# Designing a minibinder against a bacterial Immunity protein 35 domain-containing protein

Target sequence: MSKAITLIEAKIKAYAYLKENPVLINRMELIIIDEYTIEFEYGWAFFYQTKKFIETGDIFDAIVVGALIVNKFTGNLFETGTARTAEEYIEEYVEECRSKF

Starting binder sequence: MEIKSLEVEVKKDPNGRYYFDAVIVDKNGKEYRIFFAVDKSPEAEELVEEVKKVKTVEELLKLLEEKKEDYGIALDIASQQLKKLLQ

Folding the sequences together gives this model.
């Protein structure tokens, strides 16, 4: 069984996703907000936002997007939906992981 | 506030998620941007088609208010942003 990846490795994968997403590369600089990161049994949920919103607080600089789950055991990335809370999506993700056993 | 123009662009990522990018310009030329994602669903397909028909900020707000119970947090936030522009 391979070793779990570290938080730093997971964050690098999350940033790679943001830079490679064809919709998100449209000149918005995106930053993962470290203090919002949720660690759970299967990995981490990262939250990201535009640098401009972080600097200005102007609601018109913000984007409304899903959280990025990185699985610490597989390294796979999954972006959540935007209809429910991130916690609800994390619970659903965990149940799916457990049901595979 | 008097709105000069509204342009809404819809993009789809490889996973089928829709991203709505509304650029609103007021009479003084100031731009406001509202950007949100919506997961793929039959309801999202309907939203995409209805957004193509929207021409004003008021029409966009009405559409998002009608749909926000189906899409929850994203449309609620986007609606609040639009209401702030119309104040």
């Amino acid at each position: 069984m391979s070793k779990a990846i570290t938080l730093i490795e997971a964050k690098i994968k999350a940033y790679a996703y943001l830079k490679e997403n064809p919709v998100l590369i449209n000149r918005m600089e995106l930053i993962i907000i470290d203090e919002y990161t949720i660690e759970f049994e299967y990995g981490w949920a990262f939250f990201y936002q535009t640098k401009k919103f972080i600097e200005t607080g102007d609601i018109f600089d913000a984007i409304v997007v899903g959280a990025l789950i990185v699985n610490k055991f597989t390294g796979n990335l999954f972006e959540t939906g935007t209809a429910r809370t991130a916690e609800e999506y994390i619970e659903e993700y965990v149940e799916e992981c457990r049901s595979k056993f | 506030m008097e709105i000069k123009s509204l342009e809404v662009e819809v993009k789809k990522d490889p996973n089928g998620r829709y991203y709505f990018d509304a650029v609103i310009v007021d009479k003084n030329g100031k731009e406001y941007r509202i950007f949100f994602a919506v997961d793929k669903s039959p309801e999202a397909e309907e939203l995409v088609e209805e957004v193509k028909k929207v021409k004003t900020v008021e029409e966009l707000l009405k559409l998002l208010e009608e749909k926000k119970e189906d899409y929850g947090i994203a449309l609620d936030i986007a609606s609040q942003q639009l209401k702030k522009l119309l104040q």

All structures and outcomes here are computed rather than measured, with each change judged by how a prediction rates the interface.

## The binder's sheet and second helix

What does Y19->F do in the binder's second strand? Predicted affinity decreases sharply. Tyrosine rests against the target's V23 and hydrogen bonds to its E79. Phenylalanine keeps the packing but has no hydroxyl to make that bond, and the backbone bond from binder I73 to target A83 also disappears. The site seems to need a polar tip on the ring. The starting design remains the template, the best design so far, on which each step builds.

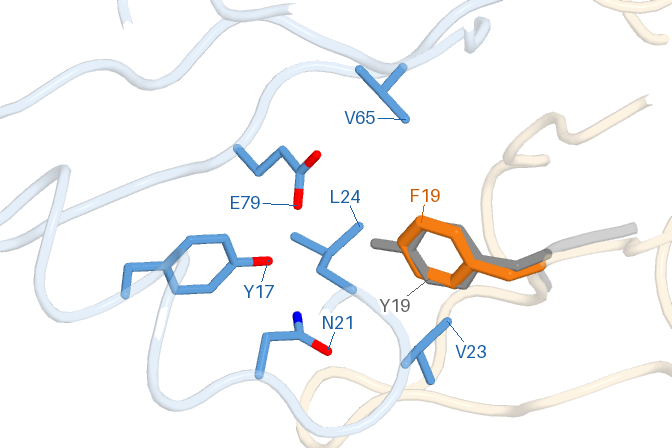
Y19->F near target N21, V23 and E79, with the old side chain gray, the new one orange and target residues blue. Only one of the repeated predictions is pictured each time, with dashes for its possible hydrogen bonds; the text counts only contacts that most of the models share.

How does the third strand respond to F36->Y? The modelled interface deteriorates greatly. Both rings lie against the target's V64, and the added hydroxyl finds no partner on the target. A polar group may be costly in this greasy setting, though the contacts hardly account for so large a loss. F36 stays.

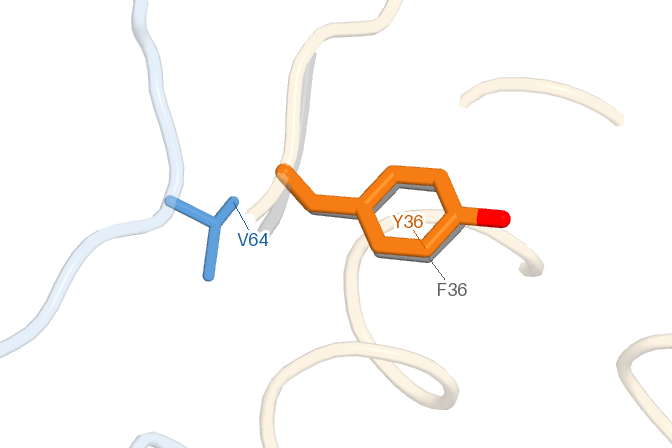
F36->Y beside target V64.

What follows from Y71->F in the second helix? This change is predicted to stabilize the complex. Either ring only grazes the target's T82 and A83, so local contacts do not explain the gain. Elsewhere, binder Q81 settles against target I59, while binder A37 leaves target V65. Removing the hydroxyl may subtly adjust how the binder sits. F71 joins the template.

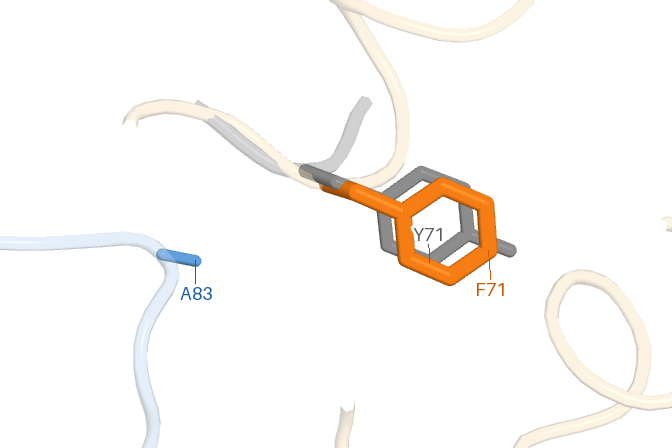
Y71->F near target A83.

What happens with Y19->N? The design scores far below the template, and no reliable bound arrangement emerges. Asparagine is polar, but it is much shorter and lacks the ring that covers the target's V23. Together with the phenylalanine result, this suggests that both the ring and its hydroxyl matter. Y19 is retained.

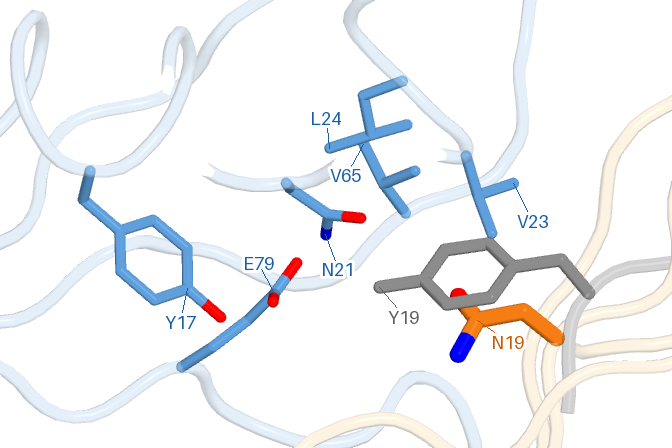
Y19->N near target N21, V23, L24 and E79.

## The third helix and first strand

Does L85->I matter near the end of the third helix? Predicted affinity is essentially unchanged. Both side chains pack against the target's F60, so this spot apparently accepts either shape of aliphatic group. The template keeps L85.

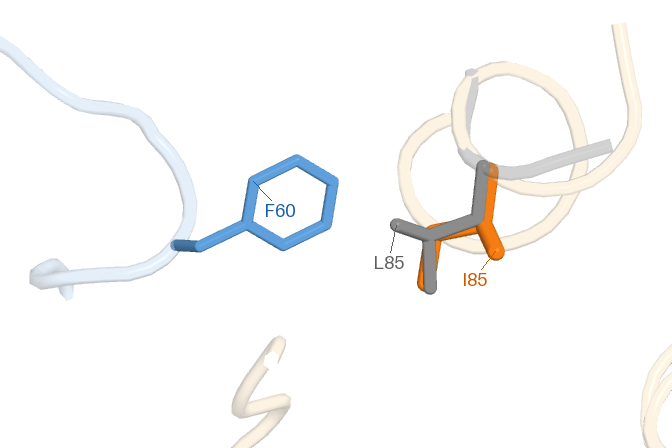
L85->I beside target F60.

How does I73->Q fare at the start of that helix? It is predicted to diminish binding. Isoleucine lies across the target's A83, R84 and T85, with a backbone hydrogen bond to A83. Glutamine preserves that bond and adds one to the backbone of R84, but loses touch with T85. The neighbouring backbone bond between binder A74 and target T82 also goes. The new polar contact seems a poor trade for isoleucine's fit, and I73 remains.

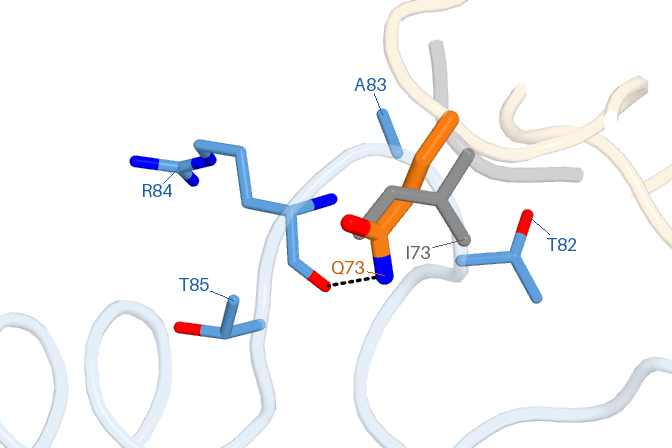
I73->Q against target T82, A83, R84 and T85.

What is the effect of D13->E in the first strand? The change is predicted to destabilize the complex severely. Aspartate sits close to the target's E79, a like charge. The longer glutamate escapes that pairing and leans on target V23, but binder P14 loses its packing against target P22. Extra length may disturb the adjoining loop, outweighing any relief from repulsion. D13 is kept.

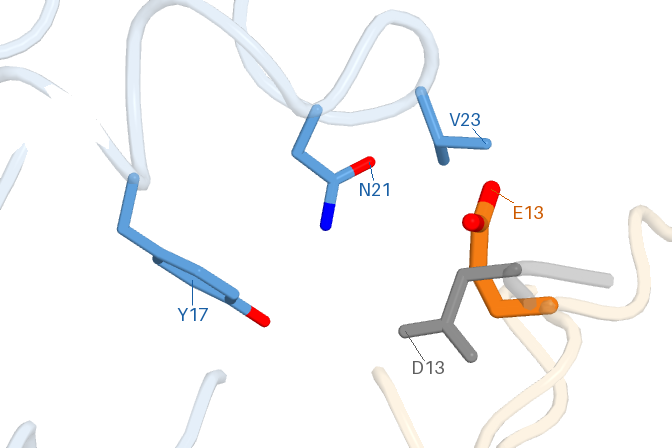
D13->E near target Y17, N21 and V23.

And what of I73->F? The design scores below the template. Phenylalanine keeps the backbone bond to target A83 and the packing on A83, R84 and T85. Farther away, however, binder P14 parts from target P22 and binder I34 from target F60, just as with glutamine. Both replacements may shift the binder's seating, which suggests that isoleucine's compact, branched shape counts as well as its hydrophobicity. I73 stays in place.

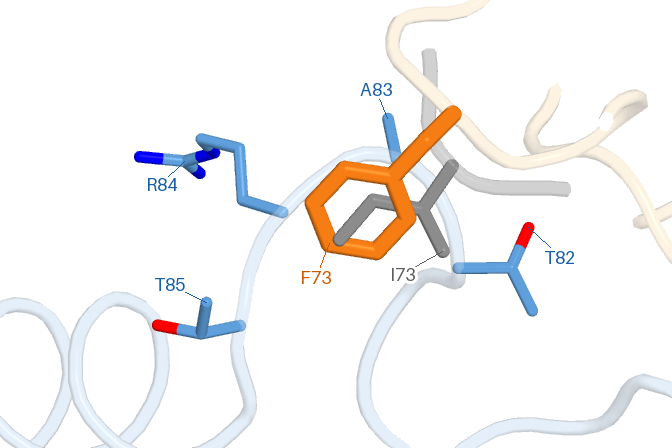
I73->F against target A83, R84 and T85.

What does Q81->R do midway along the third helix? Predicted affinity increases. Glutamine packs on the target's I59 and hydrogen bonds to its backbone. Arginine keeps the packing and bonds to the backbone of target A62 instead, plausibly because its long chain can lie along a hydrophobic residue while its tip reaches a carbonyl. Hydrogen bonds also appear from binder D13 to target N21 and from binder N15 to target Y17, and these may share in the gain. R81 is carried forward.

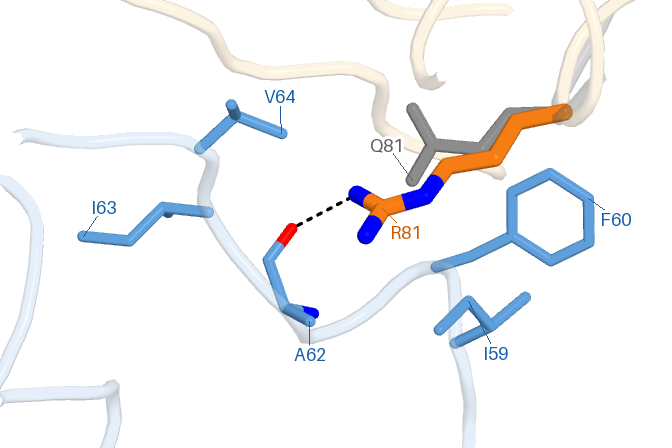
Q81->R near target I59, F60 and A62.

## The sheet and the helix behind it

How does I34->L play out in the third strand? The modelled interface deteriorates. Isoleucine packs against the target's F60, whereas leucine makes no lasting contact with the target. The bond from binder N15 to target Y17 is lost too. Branching next to the backbone generally suits a strand, and here it probably helps present the side chain to F60. The template retains I34.

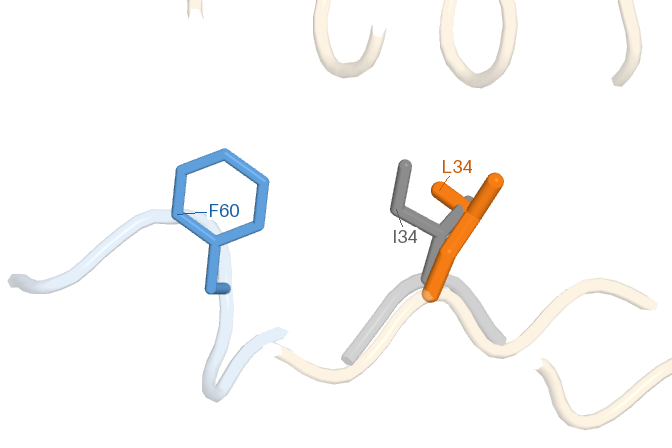
I34->L beside target F60.

Does V48->A in the first helix make a difference? The design scores about level with the template. Neither residue has a persistent contact with the target, so trimming this side chain leaves the interface much as it was. V48 is left as it is.

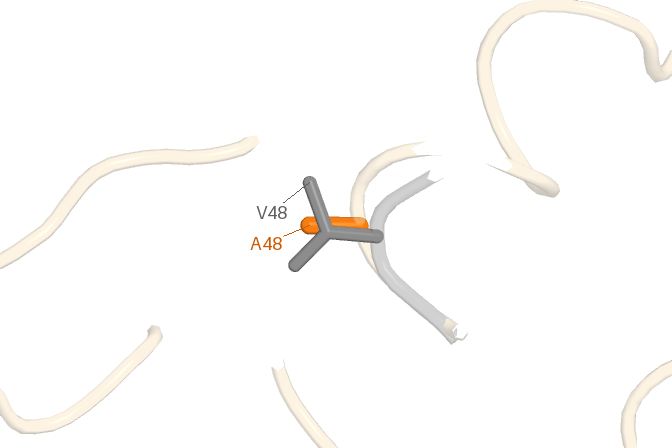
V48->A, with no target residue close enough to be drawn.

What comes of V38->I in the third strand? Predicted affinity holds steady. Valine only brushes the target's T82, and isoleucine's extra carbon adds no real packing. A like-charge pairing between binder K11 and target R27 drops away, without evident benefit. V38 stays.

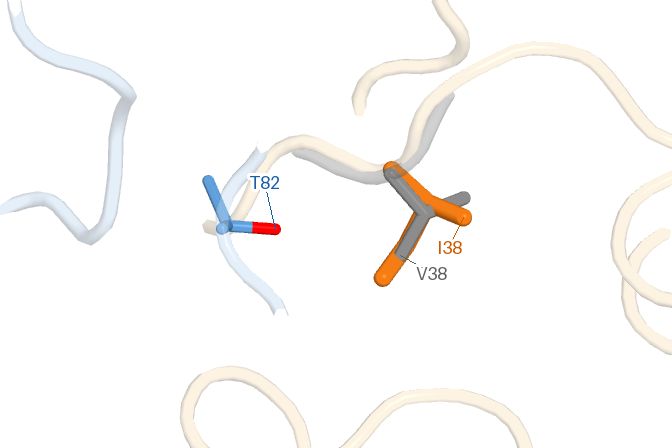
V38->I near target T82.

What does the charge reversal R17->E do in the second strand? It is predicted to destabilize the complex. The binder's arginine packs against target E79, forms a salt bridge with it and hydrogen bonds to its backbone. Glutamate gives all this up and places a negative charge beside E79, the likely cause of the loss. The bonds to target N21 and Y17 from binder D13 and N15 vanish as well. R17 is kept.

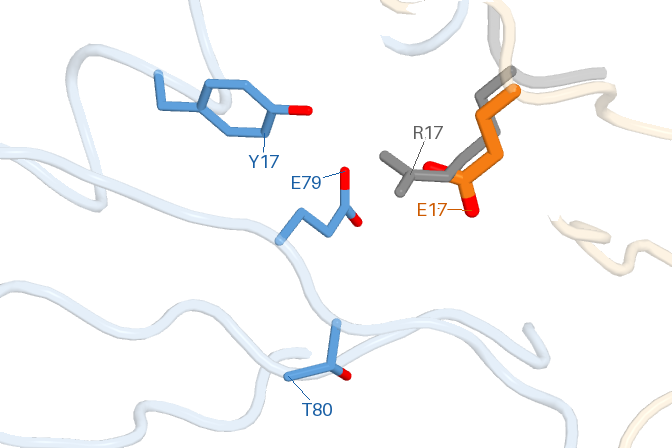
R17->E near target Y17, E79 and T80.

## Around the target's F60, V64 and T82

What is the result of A74->I in the third helix? Predicted affinity decreases steeply. Alanine nestles against the target's T82, and their backbones share a hydrogen bond. Isoleucine touches both T82 and target V64, but that bond is gone, as is the backbone bond from binder I73 to target A83. The bulkier side chain probably holds the helix away from this target loop. A74 remains.

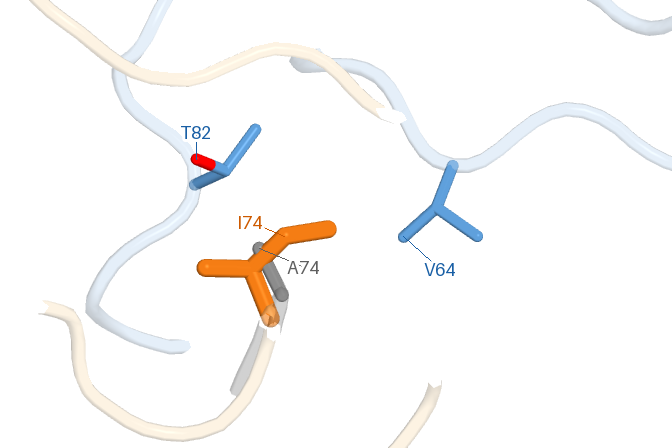
A74->I between target V64 and T82.

How does F36->V compare with the template? It scores below it. Valine still touches the target's V64, though with less surface to offer. Elsewhere, binder E9 loses its salt bridge to target R27, and binder Y19 its hydrogen bond to target N21. Given the tyrosine result, the position seems to prefer a large side chain that is also wholly nonpolar. F36 is retained.

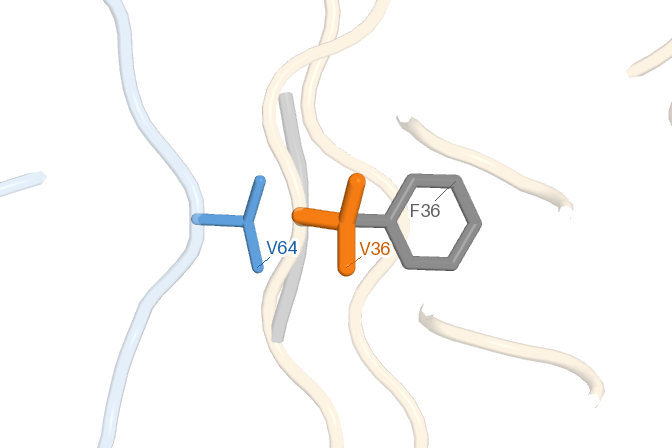
F36->V beside target V64.

Does K84->D in the third helix shift the outcome? The modelled interface is about as good as before. Lysine only skims the target's I59 and F60, and aspartate makes no sustained contact. Charge appears to matter little at this fringe position, and the template keeps K84.

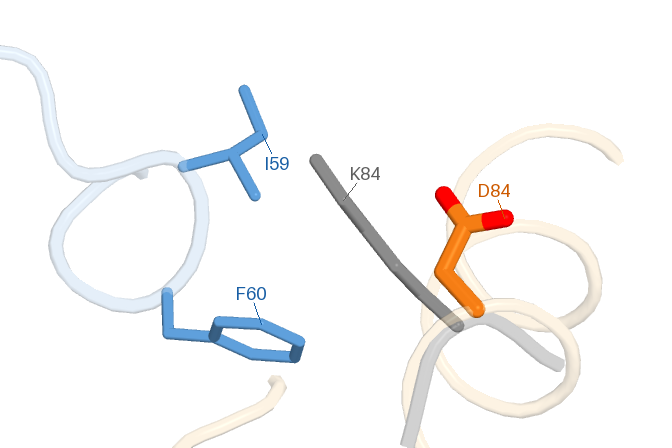
K84->D near target I59 and F60.

What happens with I34->Y? It is predicted to diminish binding greatly. Tyrosine packs on the target's V64 in place of F60, and the bonds from binder D13 and N15 to target N21 and Y17 disappear. Binder Y19 regains its bond to target E79, but that does not rescue the design. Both leucine and tyrosine give up F60, which suggests that this contact is worth protecting. I34 stays.

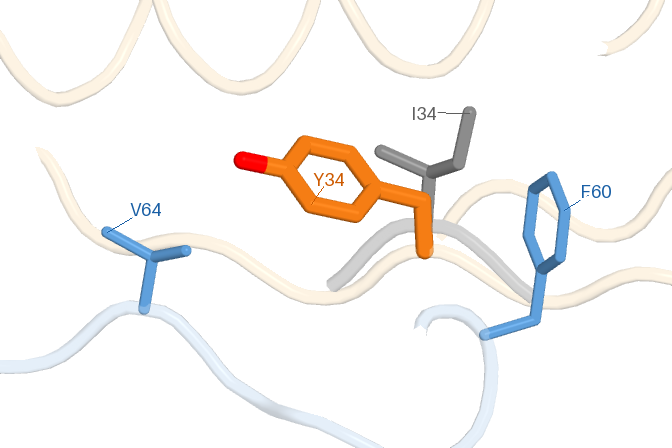
I34->Y near target F60 and V64.

## The resulting complex

The best design carries Y71->F + Q81->R. It scores far above the starting design, and its interface is predicted with confidence.

Final binder sequence: MEIKSLEVEVKKDPNGRYYFDAVIVDKNGKEYRIFFAVDKSPEAEELVEEVKKVKTVEELLKLLEEKKEDFGIALDIASQRLKKLLQ

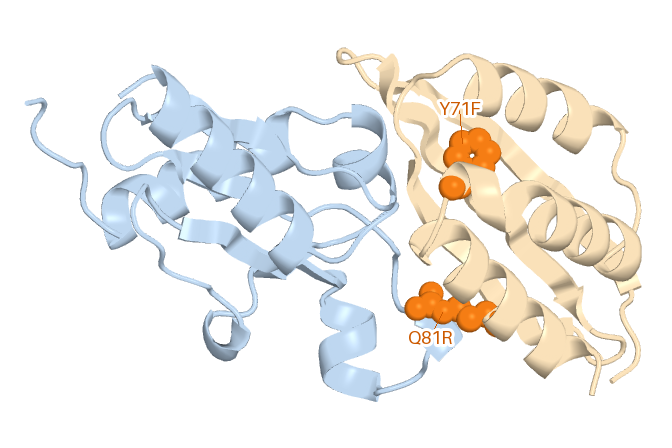
The whole final complex, with the target pale blue, the binder pale orange and the side chains that differ from the start as orange spheres.

## What this target wants from a binder

The predictions favor a binder whose backbone meets the target closely. Binder F35 and A37 make backbone hydrogen bonds with target V64, while binder I73 and A74 do so with target A83 and T82. Position 74 does better with small alanine than with bulky isoleucine, and position 73 with isoleucine than with glutamine or phenylalanine.

Around these bonds, the predictions favor well-fitted hydrophobic side chains on the binder: isoleucine at 34 against target F60, and phenylalanine at 36 against target V64. Binder F35 covers target L24, M28 and I63, though no step tests it. Phenylalanine is preferred to tyrosine at binder position 71, for reasons the contacts leave unclear.

The favored polar residues on the binder are arginine at 17 for target E79, arginine at 81 to reach the backbone of target A62, and short aspartate at 13 near target N21. Position 19 calls for tyrosine, whose ring covers target V23 while its hydroxyl can bond to target E79 or N21.

Binder positions 38, 48, 84 and 85 tolerate the changes tried, with no predicted gain. The changes to avoid are a negative charge at 17, extra length at 13, bulk at 74, a hydroxyl or a smaller side chain at 36, loss of the ring or hydroxyl at 19, and anything that draws position 34 away from the target's F60.